# Mutating a minibinder against an Aha1-like domain protein

The target was the Activator of Hsp90 ATPase homologue 1/2-like C-terminal domain-containing protein from Actinomycetes bacterium.

Target sequence: MANDNWVGFAKSPKPDPNLSRLRVEASFDFLLAAEQVFQIVTSAQGLSSWLHKTEKTEVRTSGKIKFLDVAKEFERAVFSLVDIGRRVVINSEIFGEVEISFDKKQQRLDATFTKMVLDADRQELEELFHKCLDDLKTRVGAKS

Starting binder sequence: SSAEQEELLREIRRYLIATIRDIEPGDPEIKAKYREFIERIEALRAQGEELSEQLEDFYEYLTEWLAANQ

Backbone model:
Amino acid sequence: MANDNWVGFAKSPKPDPNLSRLRVEASFDFLLAAEQVFQIVTSAQGLSSWLHKTEKTEVRTSGKIKFLDVAKEFERAVFSLVDIGRRVVINSEIFGEVEISFDKKQQRLDATFTKMVLDADRQELEELFHKCLDDLKTRVGAKS
Amino acid sequence: SSAEQEELLREIRRYLIATIRDIEPGDPEIKAKYREFIERIEALRAQGEELSEQLEDFYEYLTEWLAANQ
Repeated sequence: MANDNWVGFAKSPKPDPNLSRLRVEASFDFLLAAEQVFQIVTSAQGLSSWLHKTEKTEVRTSGKIKFLDVAKEFERAVFSLVDIGRRVVINSEIFGEVEISFDKKQQRLDATFTKMVLDADRQELEELFHKCLDDLKTRVGAKS
Repeated sequence: SSAEQEELLREIRRYLIATIRDIEPGDPEIKAKYREFIERIEALRAQGEELSEQLEDFYEYLTEWLAANQ
């Protein structure tokens, strides 16, 4: 029965003893133009194809992401970083921290989900994150 | 009880997260599960418990989803 998010003083965030870090990552080549990949990871239509149905996005650092059909607890989602053509970081109540980096010259994309999770939720979230990454791989790897 | 509410919250969160990519309007399995959660929340109210804000928010979501997805 551990309900605390803090167990002492720490400079970096220390997880609640009942929470552990889930990290799911993938690296793959993309076939689309880098500008199209950027749209896939930032636009409402793009995010809807691999992450979750999205009504609108404000594509800038601290810009909001409005998901559709989510409970109020899960509504908060923002871009914590938008580095045009290079890197996007999303912070979301559902998905945790989602980092997408891509290299136009090598046409390689690296994606990572990181979230502090209860052991009981770990398997379901891991499966969710893998499904999202599989969809992203398909979306950026498909020929237009 | 507070412990019962926290357990129900975790079950609801887990289910909503697990189904978020697969949710479709009219899915009978999802409808059944949402009704089960609603009934359990209502049972806590019927026992006189004051529900947490999070359970009230989930109740609103679950009932609105069912109403919209007949």

All structures and binding effects described here were predicted by computation, and none was measured.

## Arg10 to Gln and Ile20 to Met

Following the mutations Arg10 to Gln and Ile20 to Met, the binder was predicted to bind more tightly than the starting design. Position 10, in helix 1, traded a glancing contact with target Leu118 for one with target Ala120. In the loop, Met20 kept isoleucine's contacts with target His52 and Ile94 but gave up Leu128. Flexible methionine may have fitted better there, though neither mutation was tested alone. This variant became the current lead.

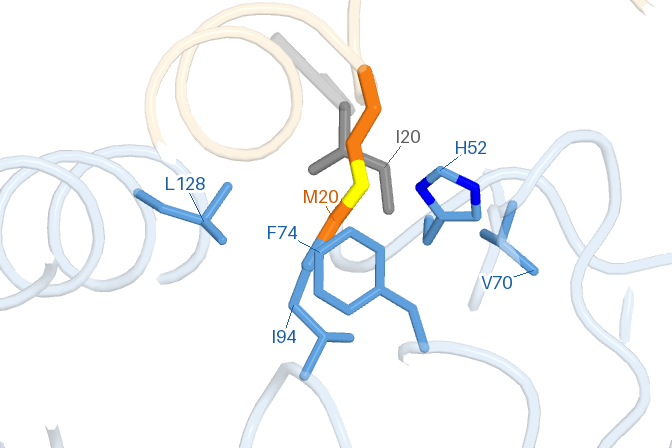
Ile20 to Met near target His52, Ile94 and Leu128, with the old side chain gray, the new one orange and target residues blue. The close-ups each come from a single predicted structure, whose polar contacts are dashed; the text counts only contacts that most of the models share.

## Arg14 to Tyr

Grafting Arg14 to Tyr onto the current lead greatly loosened its predicted grip. From helix 1, Arg14 had rested against target Ala120 and Glu124, whereas the variant had no reliable binding pose. A rigid, neutral ring probably suited this acidic stretch less well than a flexible, positive side chain.

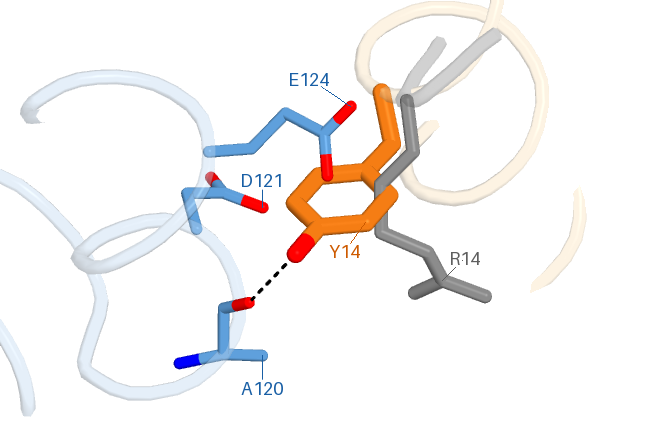
Arg14 to Tyr beside target Ala120, Asp121 and Glu124.

## Glu7 to Ala and Gln10 to Ser

As a result of Glu7 to Ala and Gln10 to Ser, predicted affinity rose. Position 7, in helix 1, made no lasting target contact in either form, and Ser10 only grazed target Ala120, as glutamine had. The binder's Arg13 lost its salt bridge to target Glu73. These contacts did not explain the gain, although removing a negative charge may have helped near an acidic surface. Both mutations were carried forward.

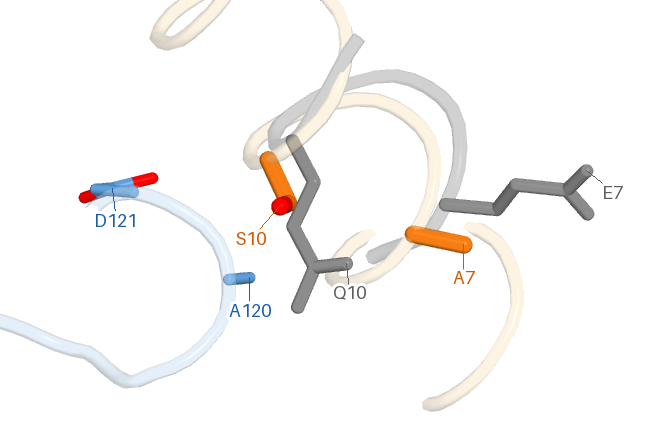
Glu7 to Ala and Gln10 to Ser, with target Ala120 and Asp121.

## Arg13 to Ser and Ile17 to Val

The binder was altered by Arg13 to Ser and Ile17 to Val, and its modelled grip was thereby much weakened. In the current lead, Arg13 lay against target Phe74 and formed a salt bridge with Asp121, while Ile17 touched target Glu124, Leu125 and Leu128. No dependable pose emerged with the shorter side chains, perhaps because helix 1 had lost both a charge pair and nonpolar surface.

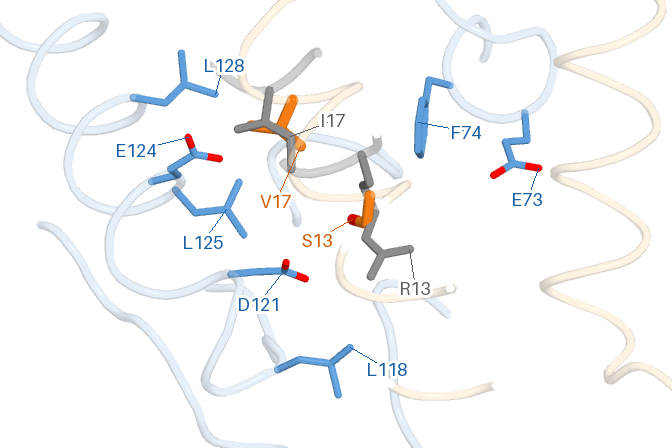
Arg13 to Ser and Ile17 to Val among target Phe74, Asp121, Glu124, Leu125 and Leu128.

## Leu16 to Asn and Ala18 to Asp

With Leu16 to Asn and Ala18 to Asp, the binder was expected to bind far less tightly. In helix 1, Leu16 had leaned on target Phe74, and Ala18 had just reached target Glu124. The variant could not be placed with confidence. Either a polar amide against the aromatic ring or a new negative charge beside the glutamate could have been responsible.

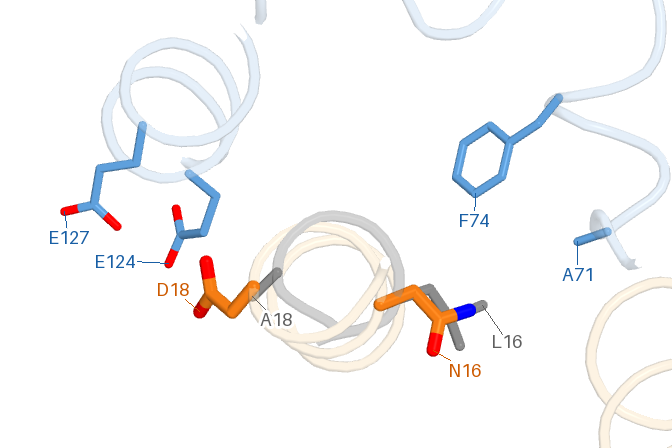
Leu16 to Asn and Ala18 to Asp, laid onto the current lead's pose near target Phe74 and Glu124.

## Met20 to Gln and Arg21 to Gln

Introducing Met20 to Gln and Arg21 to Gln sharply loosened the predicted grip, leaving no trustworthy pose. The loop residue Arg21 had hydrogen-bonded to the backbone of target Trp50 and Leu51, touched Leu128 and Cys132, and formed a salt bridge with Asp135, despite lying near the positive Lys131. Glutamine lacked that reach and charge, and at position 20 it probably made a poorer partner than methionine for target Ile94.

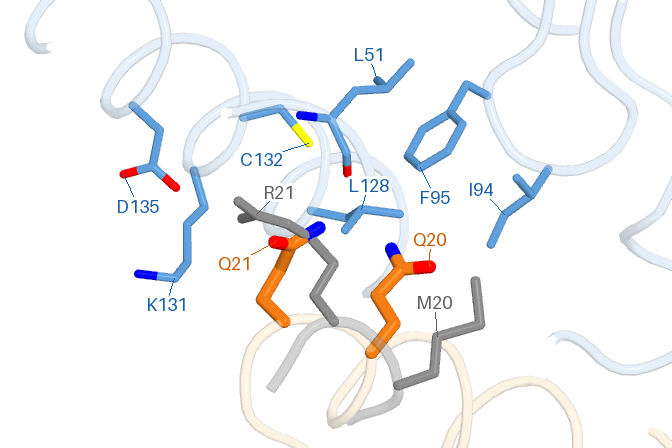
Met20 to Gln and Arg21 to Gln, laid onto the current lead's pose near target Leu51, Ile94, Leu128 and Asp135.

## Ala18 to Leu and Arg21 to Ala

Ala18 to Leu and Arg21 to Ala brought a large loss of predicted affinity. Leu18 reached target Asp121, Glu124 and Leu125, but Ala21 merely brushed target Leu128, without arginine's hydrogen bonds or salt bridge. The binder's Arg13 also switched from target Asp121 to Glu73. The added contact on helix 1 apparently could not make up for the loop's lost anchor.

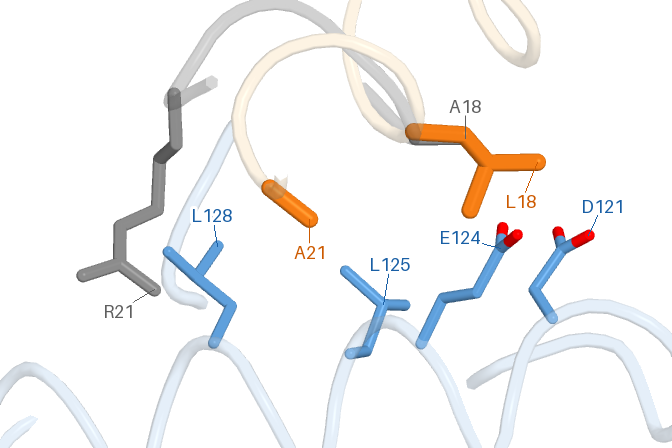
Ala18 to Leu and Arg21 to Ala near target Asp121, Glu124, Leu125 and Leu128, with the old binder laid onto the new pose.

## Arg13 to Gln and Tyr61 to Phe

The binder received Arg13 to Gln and Tyr61 to Phe, and its computed grip became much looser. Gln13 could not supply the salt bridge to target Asp121. Phe61, in helix 3, retained the ring that had rested on target Val70 and Ala71 and lacked only the hydroxyl. With no credible pose, the two effects could not be separated.

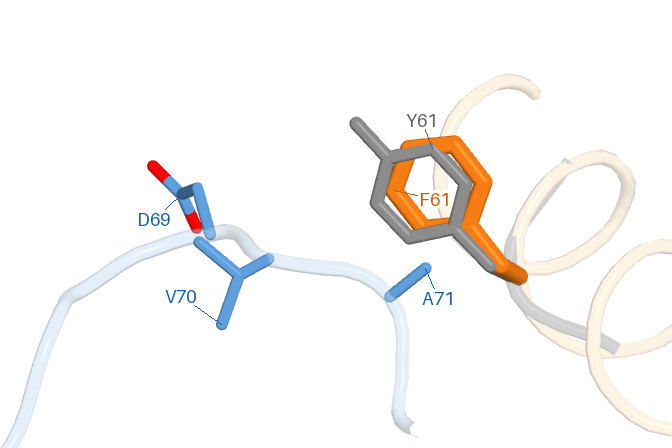
Tyr61 to Phe, laid onto the current lead's pose near target Asp69, Val70 and Ala71.

## Tyr61 to Leu

Following Tyr61 to Leu, the binder was predicted to bind much less tightly. Leucine still touched target Val70 and Ala71. Elsewhere, however, the binder's Leu16 lost target Phe74 and its Arg21 lost the hydrogen bond to target Leu51, although Met20 gained target Leu128. The larger, flat tyrosine may have helped seat the whole binder.

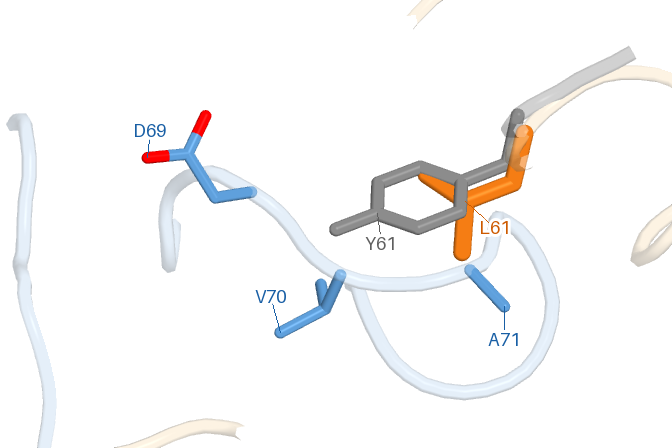
Tyr61 to Leu beside target Asp69, Val70 and Ala71.

## Arg13 to Leu and Ile17 to Tyr

Grafting Arg13 to Leu and Ile17 to Tyr onto the current lead loosened its modelled grip. Leu13 kept target Phe74 but lost Asp121. Tyr17 touched target Asp121 and Leu125, giving up Glu124 and Leu128, and the binder's Leu16 came away from target Phe74. A new hydrogen bond from binder Gln54 to target Glu73 apparently did not offset the missing salt bridge and rearranged packing.

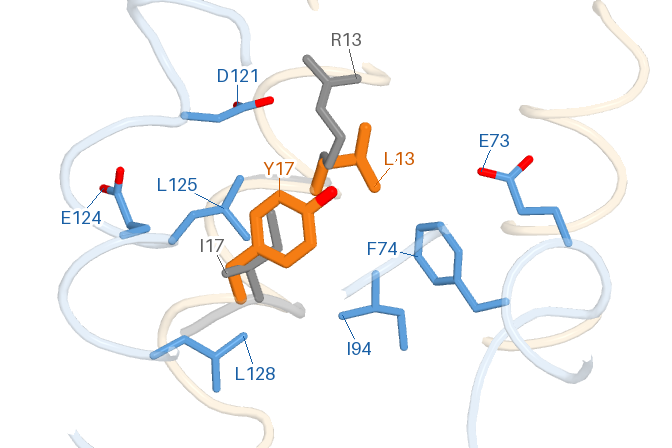
Arg13 to Leu and Ile17 to Tyr among target Phe74, Asp121, Leu125 and Leu128.

## Arg21 to Tyr

As a result of Arg21 to Tyr alone, predicted affinity fell steeply, and no convincing pose remained. Tyrosine offered bulk and a hydroxyl, but probably could not bridge the backbone of target Trp50 and Leu51 and the carboxylate of Asp135 as arginine's guanidinium group had. Changing this position was enough to account for the earlier losses involving it.

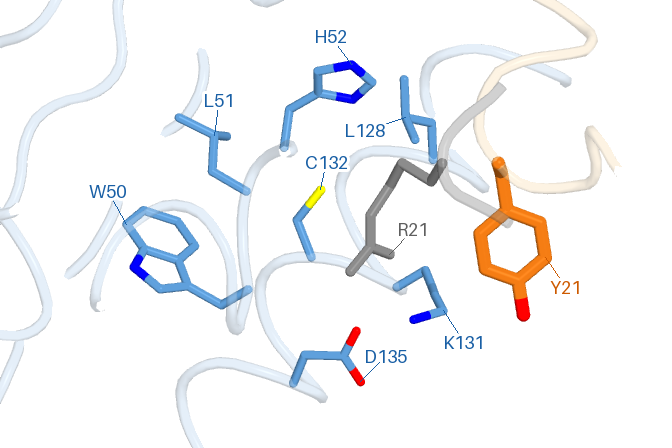
Arg21 to Tyr near target Trp50, Leu51, Leu128 and Asp135.

## Asp22 to Asn

The binder was altered by Asp22 to Asn, and its predicted grip stayed about as it was. In the loop, Asp22 had only skimmed target Lys131, and Asn22 made no persistent contact. The negative charge seemed to contribute little there, and the mutation was not kept.

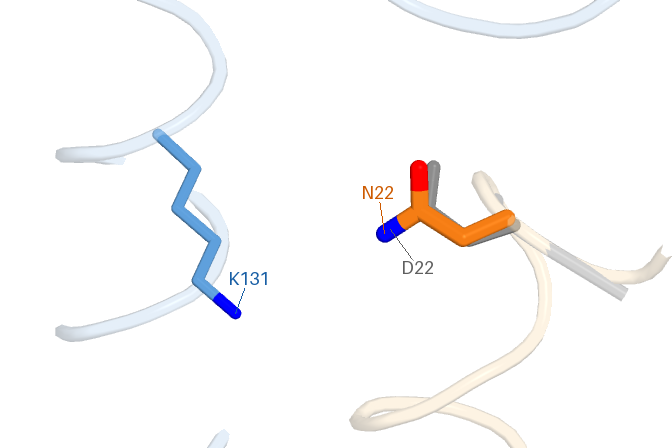
Asp22 to Asn near target Lys131.

## Ile17 to Val and Phe58 to His

After Ile17 to Val and Phe58 to His, the binder was expected to bind less tightly. The shorter Val17 kept target Glu124 and Leu125 but lost Leu128. In helix 3, His58 preserved phenylalanine's contacts with target Ala71 and Phe74 and added a hydrogen bond to Glu73, while the binder's Arg13 moved from target Asp121 to Glu73. Reduced hydrophobic packing at either mutated site may have outweighed the new bond.

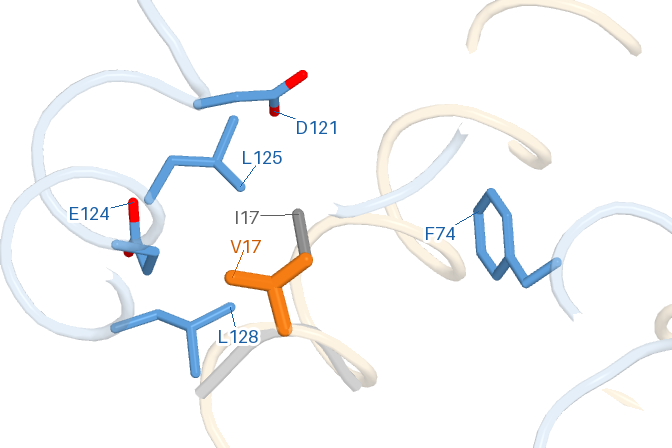
Ile17 to Val beside target Glu124, Leu125 and Leu128.

## Arg13 to Gln

Placing Arg13 to Gln alone on the current lead greatly loosened its computed grip, and the pose became uncertain. This mutation thus sufficed to explain the loss when it was paired with Tyr61 to Phe. Arginine probably served twice, with its charge meeting target Asp121 and its long stem covering Phe74. The milder loss in the Leu13 variant hinted that nonpolar contact preserved part of that role.

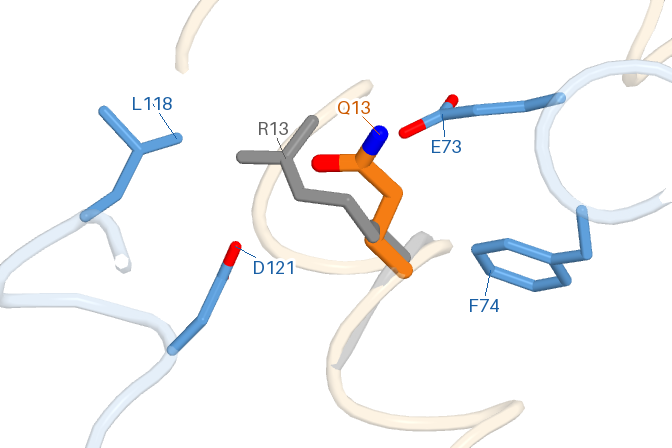
Arg13 to Gln, laid onto the current lead's pose near target Glu73, Phe74 and Asp121.

## Arg21 to Met and Asp22 to Asn

With Arg21 to Met and Asp22 to Asn, much of the predicted affinity was lost. Met21 lay against target Glu127 and Leu128 but made neither the backbone hydrogen bonds nor the salt bridge to Asp135, and Asn22 again stayed clear of the target. Since Asp22 to Asn had been neutral alone, the likely cause was position 21, where length without charge appeared insufficient.

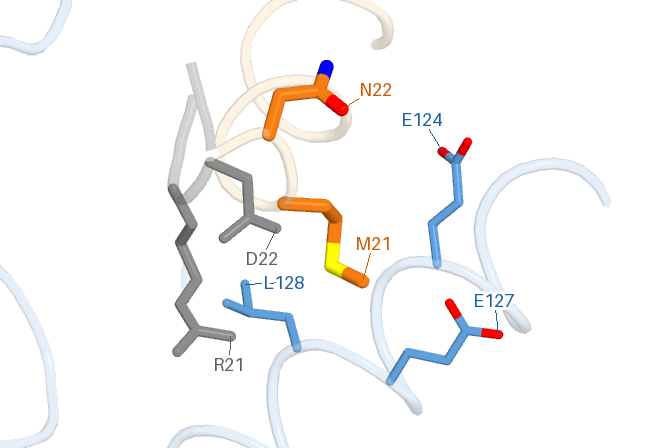
Arg21 to Met and Asp22 to Asn near target Glu127 and Leu128, with the old binder laid onto the new pose.

## Asp57 to Asn

The binder was changed by Asp57 to Asn, and its modelled grip was thereby tightened. In helix 3, Asn57 kept aspartate's contact with target Lys72 and added a hydrogen bond to Glu73, while the binder's Glu60 gained a salt bridge to target Lys72. The swap probably turned a group that repelled the target's glutamate into a hydrogen-bond donor of similar size. This variant became the current lead.

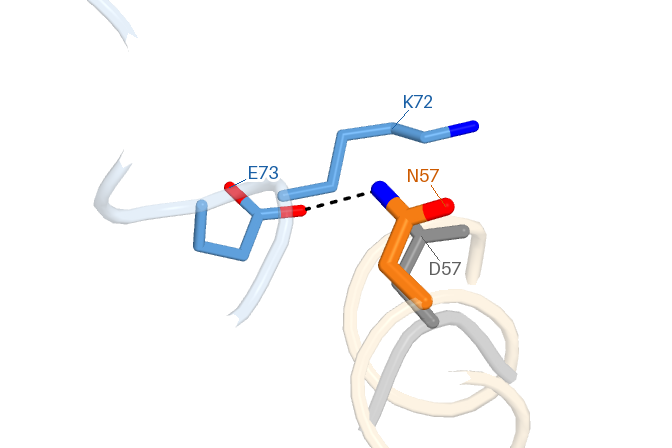
Asp57 to Asn beside target Lys72 and Glu73.

## Ser2 to Gln and Leu16 to Tyr

Following Ser2 to Gln and Leu16 to Tyr, the binder was predicted to bind less tightly. Position 2, early in helix 1, had no stable target contact before or after. Tyr16 kept target Phe74 and extended to Val70 and Ile94, but the binder's Arg13 and Met20 both lost Phe74, and its Gln54 lost target Glu73. The larger ring may have crowded out its neighbours.

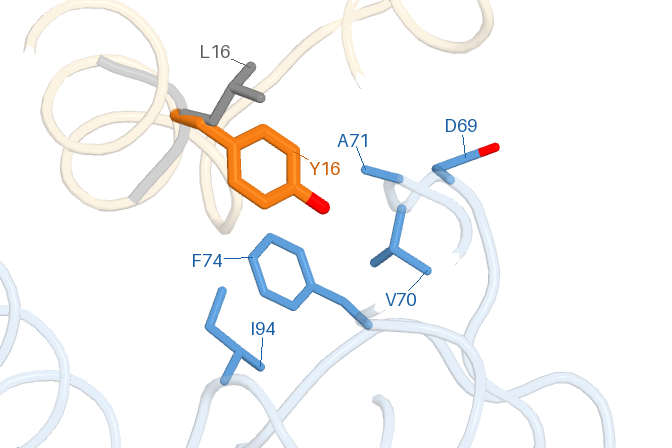
Leu16 to Tyr among target Val70, Phe74 and Ile94.

## Ile12 to Val and Leu16 to Tyr

Grafting Ile12 to Val and Leu16 to Tyr onto the current lead loosened its predicted grip. Position 12, in helix 1, did not engage the target with either side chain. Tyr16 again reached target Val70, Phe74 and Ile94, now also hydrogen-bonding to the backbone of Ala71, yet the same neighbouring contacts disappeared. The repetition pointed to tyrosine as the likely cause.

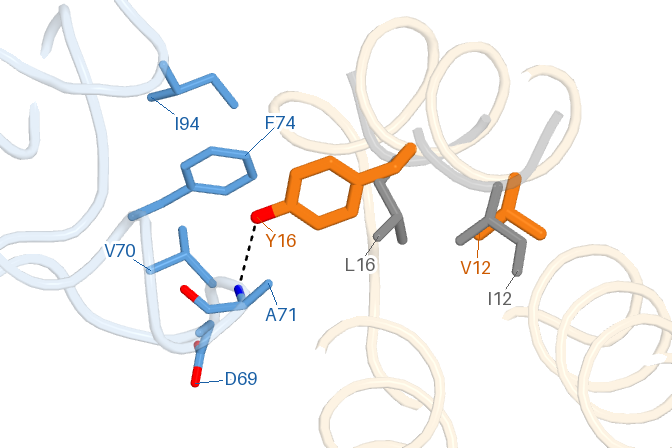
Ile12 to Val and Leu16 to Tyr, with target Val70, Ala71, Phe74 and Ile94.

## The final design

The best design was the Asp57 to Asn variant, which also carried Glu7 to Ala, Arg10 to Ser and Ile20 to Met. It was predicted to bind far better than the starting design, with a confidently modelled interface.

Final binder sequence: SSAEQEALLSEIRRYLIATMRDIEPGDPEIKAKYREFIERIEALRAQGEELSEQLENFYEYLTEWLAANQ

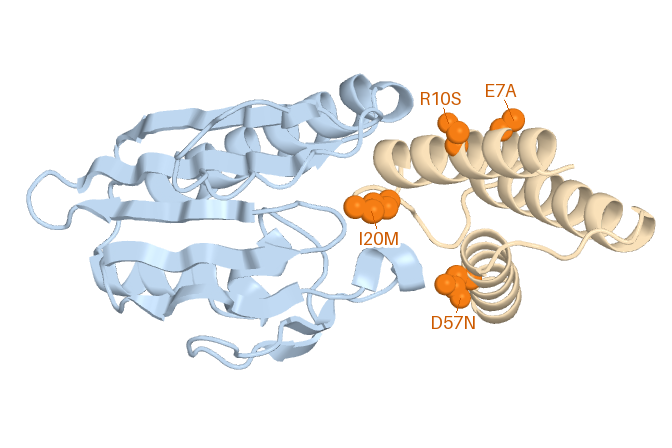
The final complex, with the target pale blue, the binder pale orange and side chains that differ from the start as orange spheres.

## What this target wants from a binder

The predictions favored arginine at three binder positions. Arg21 tied the loop to the backbone of target Trp50 and Leu51 and to Asp135, Arg13 spanned target Phe74 and Asp121, and Arg14 lay along target Ala120, Asp121 and Glu124. Every variant that replaced one of them fared worse.

Between these anchors, the models preferred medium-sized nonpolar side chains: Leu16 on target Phe74, Ile17 against target Leu125 and Leu128, and Met20 by target His52, Phe74 and Ile94. On helix 3, they favored aromatic Phe58 and Tyr61 over the target's stretch from Val70 to Phe74, with neutral Asn57 facing target Glu73 and Glu60 pairing with target Lys72. The support for Ile17, Met20 and Phe58 came only from paired mutations.

The predictions argued against an acid at binder position 57, leucine at 61, and a polar or bulky residue at 16. Additional contacts at a mutated site did not pay off when the arginine anchors or the packing around target Phe74 were disturbed.